Designing an antibody Fv against MqsR

The target, the bacterial mRNA interferase MqsR: MEKNKPHCPLQRVKELISEGRFNMTKTATASAAALDFTEEAVMQELLALNRGEFYKSMTTYNNHKVWQDVYRHASAVGMLYVKLTVIEDVLLVSFKELKNDLS

The starting antibody Fv: VH: QVQLQESGPGLVKPSQTLSLSCTVSGGSISISSNAWSWIRQYPGKGLEWIGYIIASRGTIYNPSLKSRITISQHTSENQFSLKLNSVTVADTAVYYCARVEFTDDLQAILDIWGQGTMVTVSS VL: QSVLTQPPSASGSPGQSVTISCTGTSSDVSEDGLVSWYQHHPGKAPKLIISENSIRPSGVPDRFSGSKSGNTASLTVSGLQAEDEAEYYCSSTIGELYVVFGGGTKLTVL

The two are predicted to dock like this:
Amino acid sequence: MEKNKPHCPLQRVKELISEGRFNMTKTATASAAALDFTEEAVMQELLALNRGEFYKSMTTYNNHKVWQDVYRHASAVGMLYVKLTVIEDVLLVSFKELKNDLS
Amino acid sequence: QVQLQESGPGLVKPSQTLSLSCTVSGGSISISSNAWSWIRQYPGKGLEWIGYIIASRGTIYNPSLKSRITISQHTSENQFSLKLNSVTVADTAVYYCARVEFTDDLQAILDIWGQGTMVTVSS
Amino acid sequence: QSVLTQPPSASGSPGQSVTISCTGTSSDVSEDGLVSWYQHHPGKAPKLIISENSIRPSGVPDRFSGSKSGNTASLTVSGLQAEDEAEYYCSSTIGELYVVFGGGTKLTVL
Repeated sequence: MEKNKPHCPLQRVKELISEGRFNMTKTATASAAALDFTEEAVMQELLALNRGEFYKSMTTYNNHKVWQDVYRHASAVGMLYVKLTVIEDVLLVSFKELKNDLS
Repeated sequence: QVQLQESGPGLVKPSQTLSLSCTVSGGSISISSNAWSWIRQYPGKGLEWIGYIIASRGTIYNPSLKSRITISQHTSENQFSLKLNSVTVADTAVYYCARVEFTDDLQAILDIWGQGTMVTVSS
Repeated sequence: QSVLTQPPSASGSPGQSVTISCTGTSSDVSEDGLVSWYQHHPGKAPKLIISENSIRPSGVPDRFSGSKSGNTASLTVSGLQAEDEAEYYCSSTIGELYVVFGGGTKLTVL
């Protein structure tokens, strides 16, 4: 399922990150490292997100109760595809180069 | 190679708090790509997930146990713990700790387990 | 009440194949749901043998395979060996990332 509003307000995402309440999937960690981002640098990019970069919110295919917010983020290394979910903490699911503006 | 070992008392009296620790060796408990879980098994019965703690201290608990559970991370000891309040004989089980890895499709995979510790609740 | 239903037992002779089913009993485990499998020899640590329906972790023999059709996942153990005698649990992540287990299947090697 998809919707055009963030499931978690960006302000709340940033509050959690500032409190150190932040995790990454193994794939997100590997993708960020391939772009030469440390975990701290990733957190700084997430703190730099703005509302205009929000793309969509979507559920996982296997679980329609878990929503993921997607941002298309302009960074110093180019456009990034950023996908995150908030259960208790922020879980970064994707942090990779944006290769398709329609995705 | 990451290994997990449970520790705690084997016998607890009814109405008391069950306290267990899990020591992580060969790796850091602070790795942000992992969470740390408790699971239990009644004698002769199946596995029951208790909850897990994400490296930044967020917790997800089994709703049926949520009111009695506290899972905590103790970074300086490279340990995480379970407290289960107000125990009864129904809480008698083997208790396991496990490492959680989240897949790209947000499945929580328990990829490394401890060997378990028996806890008996009896007067 | 279990969201994932398994038969309580299964059996086979050495060299044969045995299939253990795991059926979602609610809308929480749909056709698109993902199921993982754990092997447990009593007295030892449980071991992940299949993740996300069909992925075999490194070190798991290729005689273990998993599949899913509709809301039923299957674990197949081919070339059955005495050491395969164990309890097998299916598992899934549902709701707000809750972990659930099936009731377990005791596999006996005859």

HC and LC mark the binder's heavy and light chains, each numbered sequentially, and residues without either label belong to the target. The binder's CDR-H1 and CDR-H2 meet the strand around N23, helix residue E39 and the loop around D89. CDR-H3 reaches helix residues K26 and T27 and a patch formed by T60, Q68 and V93, while the light chain lies mainly along the loop from Y61 to V66.

None of these binders has been made or assayed, and all structures and binding effects are predictions. Each round alters the template, meaning the best design so far.

Round 1. Q: What does HC S32R, in CDR-H1, do to the starting design? A: It is predicted to stabilize the complex greatly and becomes the template. Serine hydrogen-bonds to E39 and pairs its backbone with that of M24. Arginine keeps the pairing, forms a salt bridge with E39, lies against F22 and E39, and hydrogen-bonds to the F22 backbone. HC S56 also gains contacts with F22 and N23, although HC E101 loses its salt bridge to K26. A long, positive side chain seems well suited to reaching both the acid and the strand.

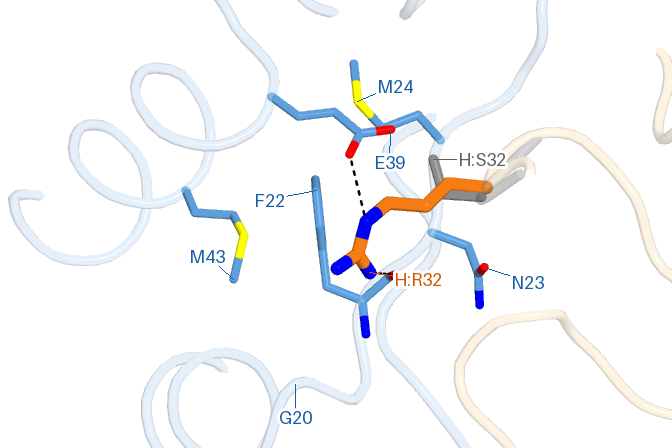
HC S32R near F22, M24 and E39, with the old side chain gray, the new one orange and target residues blue. Dashes in these pictures mark polar contacts in a single prediction; some don't hold up in repeat predictions, and the text doesn't count them.

Round 2. Q: How does LC D32N in CDR-L1 fare together with LC Y98R in CDR-L3? A: The pair is predicted to stabilize the complex, and both replacements enter the template. LC D32 only rests against Y61, whereas asparagine, whose amide can donate a hydrogen bond, also bonds to it. LC 98 has no lasting target contact before or after, and the HC E101 salt bridge to K26 returns. The Y61 bond is a plausible cause, but neither replacement is tested alone.

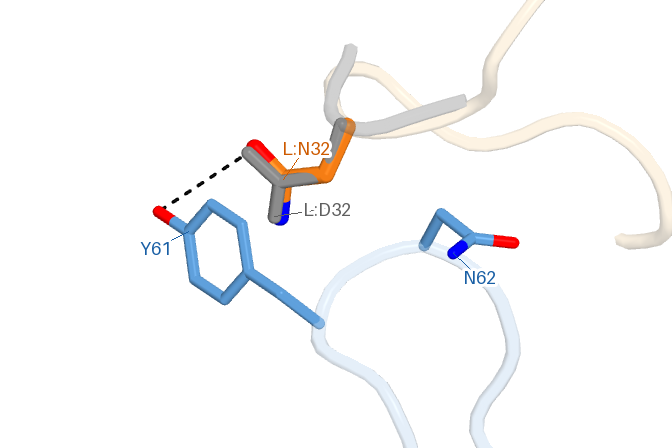
LC D32N beside Y61 and N62.

Round 3. Q: What follows from HC E101Q in CDR-H3? A: Destabilization is predicted, so the template stands. Glutamate forms a salt bridge with K26, while the similarly sized but neutral glutamine only grazes it. HC F102 gains contact with L91, and HC S56 loses its backbone hydrogen bond to N23. The negative charge appears useful opposite this lysine.

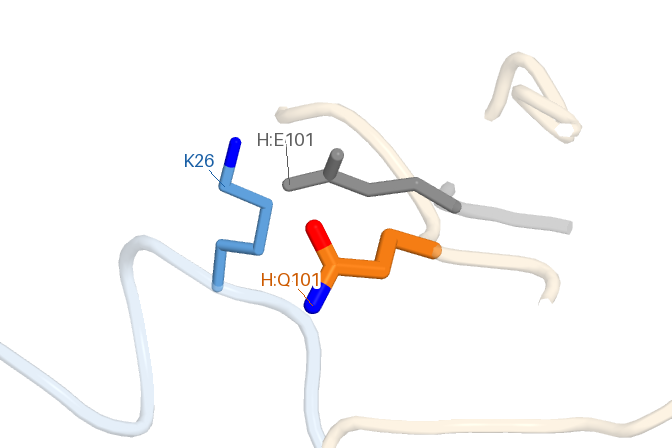
HC E101Q opposite K26.

Round 4. Q: What happens with HC R32L in CDR-H1? A: Leucine is predicted to destabilize the complex and is not kept. It still lies against F22 and E39 and preserves the M24 pairing, adding a backbone bond to N23. However, the E39 salt bridge and the bond to the F22 backbone disappear, as does hydrogen bonding between HC S56 and N23. Arginine's advantage therefore probably depends on its charged tip as well as its bulk.

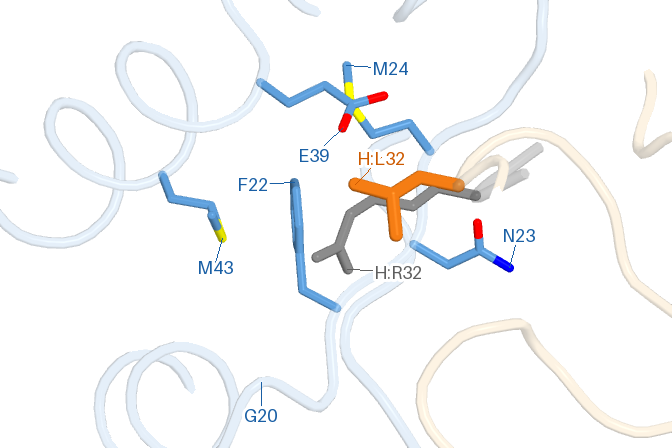
HC R32L among F22, N23, M24 and E39.

Round 5. Q: What is the effect of LC G33Y in CDR-L1 with LC G95A in CDR-L3? A: Together they are predicted to destabilize the complex strongly, and both are dropped. LC 33 only brushes N62 as either residue. LC G95 has a backbone hydrogen bond to N63, which alanine trades for contact with K65. New contacts arise at V66 and K65, but the HC Q107 bond to N62, the HC S56 backbone bond to N23 and the LC D28 salt bridge are lost. Glycine permits tight fits and unusual backbone angles, so either replacement could be disturbing the loops.

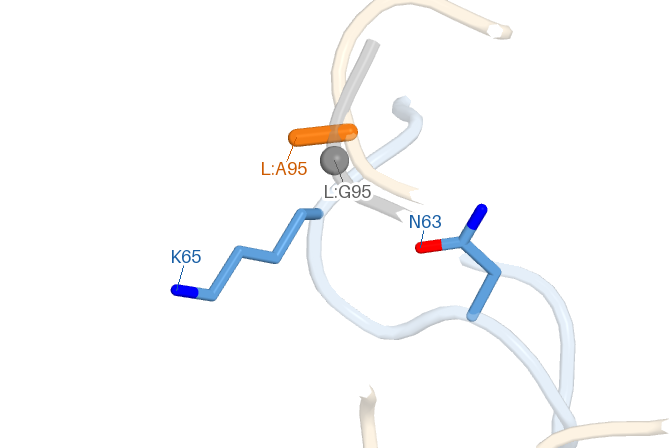
LC G95A near N63 and K65.

Round 6. Q: What does the charge reversal LC D28K, in CDR-L1, do? A: The predicted stability is essentially unchanged, and the template stays. Aspartate forms a salt bridge with K65, whereas lysine makes no persistent target contact. That bridge apparently contributes little, perhaps because water competes well for charges on flexible loops.

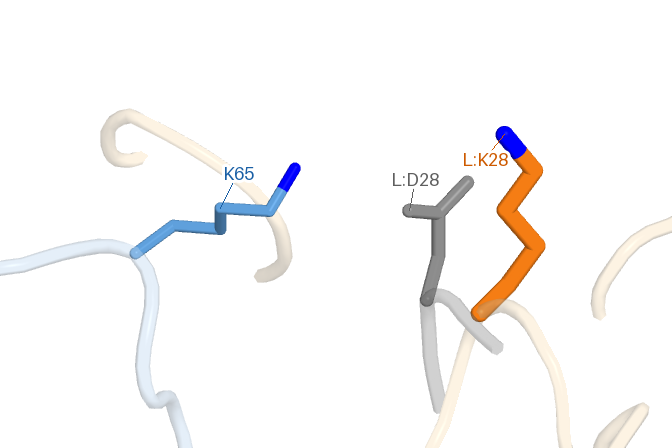
LC D28K and the target's K65.

Round 7. Q: How does HC S56N, in CDR-H2, turn out? A: It is predicted to destabilize the complex severely and is set aside. Serine nestles against R21 and F22 and hydrogen-bonds to N23 and D89. Asparagine holds none of these contacts, and new backbone-mediated bonds from HC R32 and HC S33 do not compensate. The short hydroxyl side chain seems to fit a polar niche that the amide cannot use.

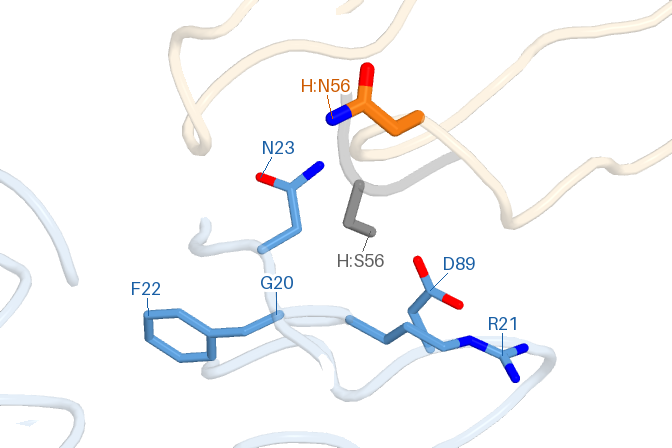
HC S56N with R21, F22, N23 and D89.

Round 8. Q: What comes of HC I60F in CDR-H2 plus LC G33N in CDR-L1? A: A large destabilization is predicted, so neither is carried forward. Phenylalanine touches I87 as isoleucine does, and LC 33 remains at the fringe of N62. HC R32 and HC I54 even gain contacts, with N23 and D89 respectively, so the contacts do not explain the result. Round 5 also removes LC G33, which casts suspicion on that change without isolating it.

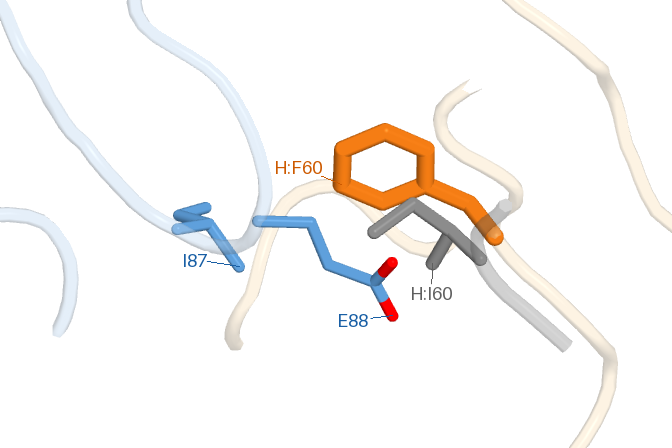
HC I60F next to I87 and E88.

Round 9. Q: What does HC S33D do in CDR-H1? A: The replacement is predicted to destabilize the complex and is discarded. Serine skims M24, T25 and K26. Aspartate presses against K26 but forms no salt bridge, while HC E101 adds contact with K26 and HC R32 bonds to the G20 backbone. One possible reason is that the carboxylate sheds water without gaining a well-placed partner.

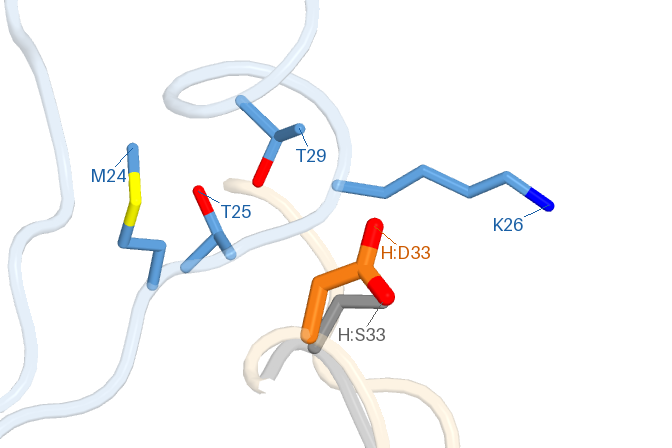
HC S33D alongside M24, T25 and K26.

Round 10. Q: What is the result of HC F102Y in CDR-H3? A: Tyrosine is predicted to stabilize the complex and joins the template. Phenylalanine makes only glancing contact with T25 and L91, whereas tyrosine settles against L91. Its hydroxyl has no evident hydrogen bond to the target, so better seating of the ring is the likelier explanation. The HC S56 backbone bond to N23 is lost, suggesting that this bond is dispensable.

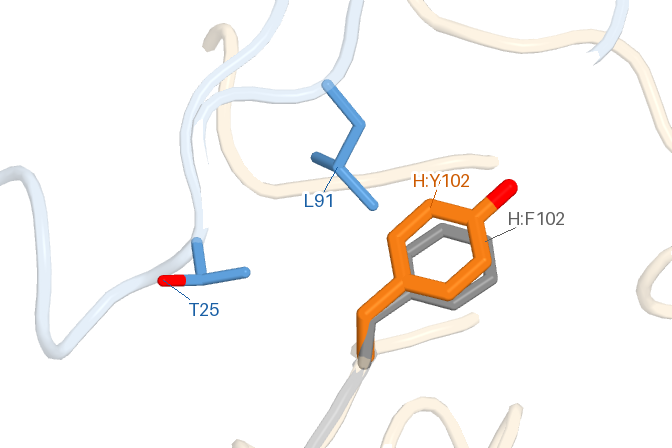
HC F102Y by T25 and L91.

Round 11. Q: How does HC S56N behave now that HC Y102 is present? A: Once more the prediction is strong destabilization, and serine stays. Asparagine gives up the contacts with R21, F22, N23 and D89, and the LC D28 salt bridge also goes. The same result on two templates points to a local preference at HC 56.

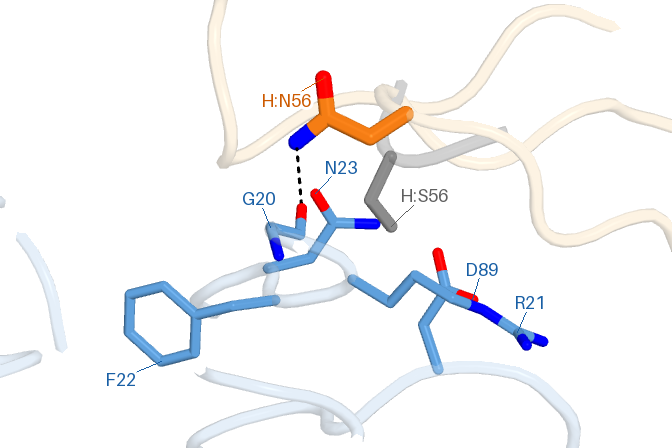
HC S56N near R21, F22, N23 and D89.

Round 12. Q: What about HC S56R, at the same CDR-H2 position? A: Arginine is predicted to destabilize the complex and is not adopted. Although it could in principle pair with D89, it keeps none of serine's contacts and makes no stable ones of its own. It does less harm than the smaller asparagine, so size alone cannot explain this position, and serine's particular geometry probably matters.

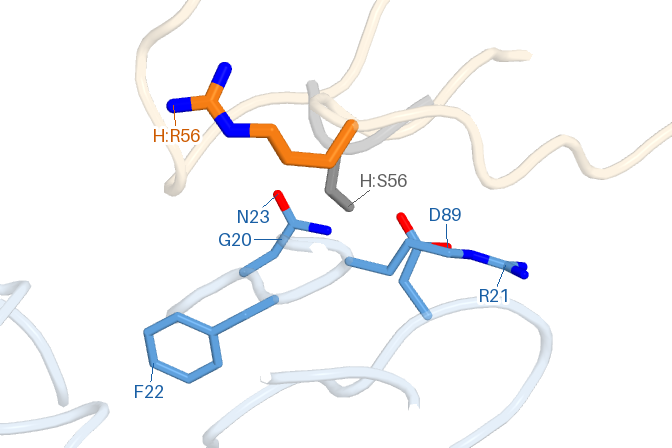
HC S56R with R21, N23 and D89.

Round 13. Q: What does HC L106F, in CDR-H3, bring? A: The complex is predicted to be greatly destabilized, and leucine is retained. Leucine sits against T60, Q68 and V93, and phenylalanine extends this to V66, T85 and L91. Meanwhile the neighboring HC D105 and HC Q107 lose their hydrogen bonds to N62. The larger ring may shift the loop, buying nonpolar contact at the expense of polar anchoring.

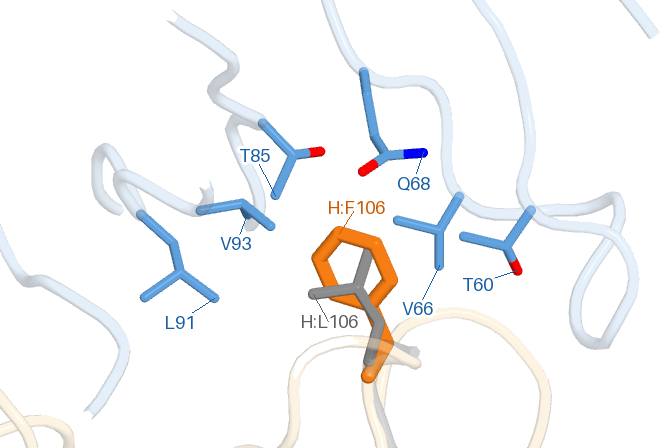
HC L106F amid T60, V66, Q68, T85, L91 and V93.

Round 14. Q: What happens with HC Y102D in CDR-H3? A: It is predicted to destabilize the complex sharply, leaving the template as it is. Tyrosine rests on L91, but the aspartate variant has no reliable bound structure from which to read contacts. A short, charged side chain is presumably a poor substitute for a ring beside leucine.

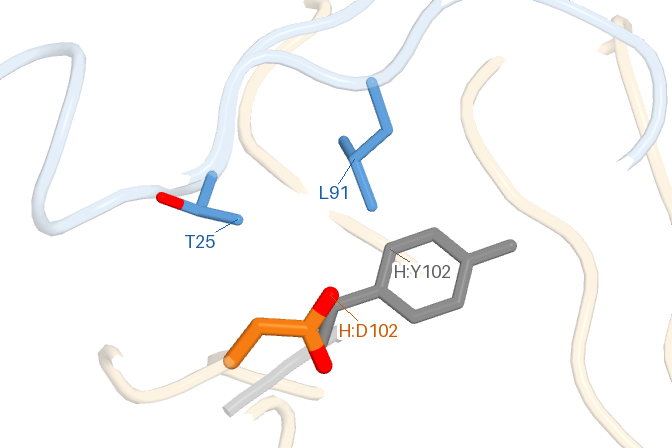
HC Y102D with T25 and L91.

Round 15. Q: How do HC S56G in CDR-H2 and LC D28E in CDR-L1 fare together? A: They are predicted to destabilize the complex, and neither is kept. Glycine offers a backbone bond to N23 in place of serine's contacts with R21, F22, N23 and D89. Glutamate fails to maintain the K65 salt bridge, and HC R32 gains a bond to the G20 backbone. Since losing that bridge matters little in round 6, HC S56G is the likelier cause, though it is not isolated.

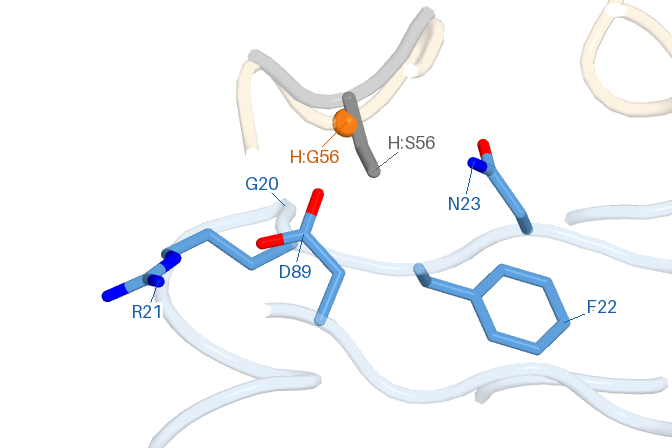
HC S56G near R21, F22, N23 and D89.

Round 16. Q: What follows from HC S56W in CDR-H2 combined with HC E101W in CDR-H3? A: Heavy destabilization is predicted, and the template holds. HC W56 loses all of serine's contacts, while HC W101 touches K26 but cannot form glutamate's salt bridge. HC Y102 gains contacts with T25 and K26 and HC R32 with G20, but HC Q107 releases N62. Each tryptophan removes polar interactions that earlier rounds suggest are useful, so both may contribute.

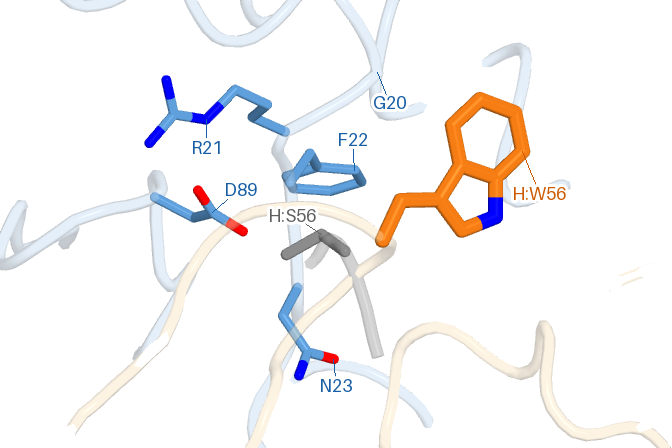
HC S56W with R21, F22, N23 and D89.

Round 17. Q: What is the effect of HC L106S in CDR-H3 with LC L34V in CDR-L1? A: This pair is predicted to destabilize the complex greatly and is dropped. In the template, HC L106 covers T60, Q68 and V93, and LC L34 leans on N62. The variant's binding arrangement is too uncertain to interpret. Shortening both side chains could leave gaps, but their shares of the loss are unknown.

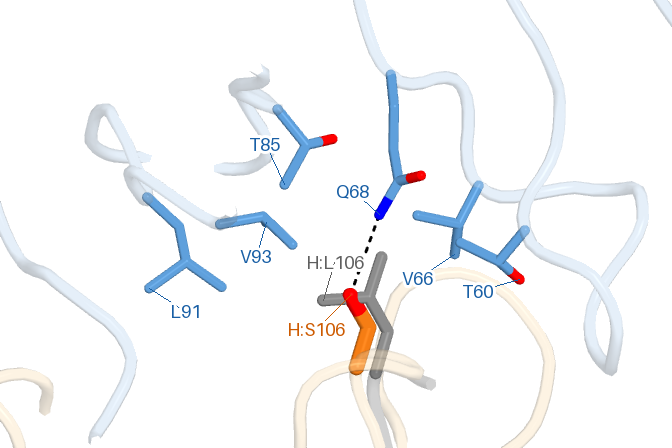
HC L106S with T60, Q68 and V93.

Round 18. Q: What does LC T93R, in CDR-L3, do? A: A severe destabilization is predicted, so threonine remains. It makes only marginal contact with N63, and the arginine variant yields no trustworthy placement on the target. The contacts leave this unexplained, though a long, positive side chain might crowd the binder's loops or be repelled by K65.

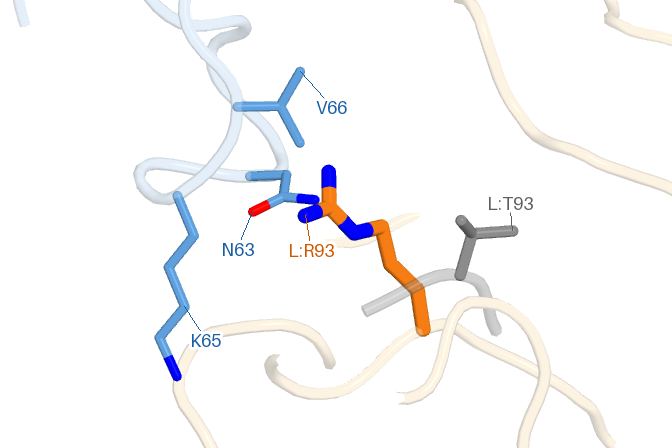
LC T93R, laid onto the template's pose, with N63, K65 and V66.

The best design is the template from round 10, carrying HC S32R, HC F102Y, LC D32N and LC Y98R. Its interface is modelled with confidence, and the complex is predicted to be far more stable than at the start.

Its sequence: VH: QVQLQESGPGLVKPSQTLSLSCTVSGGSISIRSNAWSWIRQYPGKGLEWIGYIIASRGTIYNPSLKSRITISQHTSENQFSLKLNSVTVADTAVYYCARVEYTDDLQAILDIWGQGTMVTVSS VL: QSVLTQPPSASGSPGQSVTISCTGTSSDVSENGLVSWYQHHPGKAPKLIISENSIRPSGVPDRFSGSKSGNTASLTVSGLQAEDEAEYYCSSTIGELRVVFGGGTKLTVL

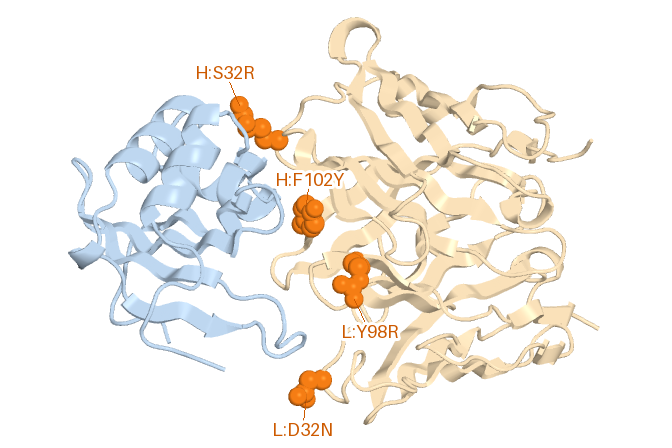
The whole final complex, with the target pale blue, the binder pale orange and side chains that differ from the start as orange spheres.

What does MqsR want from a binder? The predictions favor arginine at HC 32 to engage E39 and the F22 backbone, serine at HC 56 between N23 and D89, and glutamate at HC 101 opposite K26. They favor tyrosine at HC 102 against L91, and leucine at HC 106 against T60, Q68 and V93, with the flanking hydrogen bonds to N62 intact. On the light chain, LC N32 at Y61 is favored only as part of a pair with LC R98, and the K65 salt bridge appears optional.

The predictions argue against replacing HC S56, placing aspartate at HC 33 or HC 102, enlarging HC L106 to phenylalanine, or putting arginine at LC 93. More tentatively, since they change only in pairs, LC G33, LC G95, LC L34 and HC I60 are best left alone. Added contact is a poor guide here when it comes at the cost of the hydrogen bonds around it.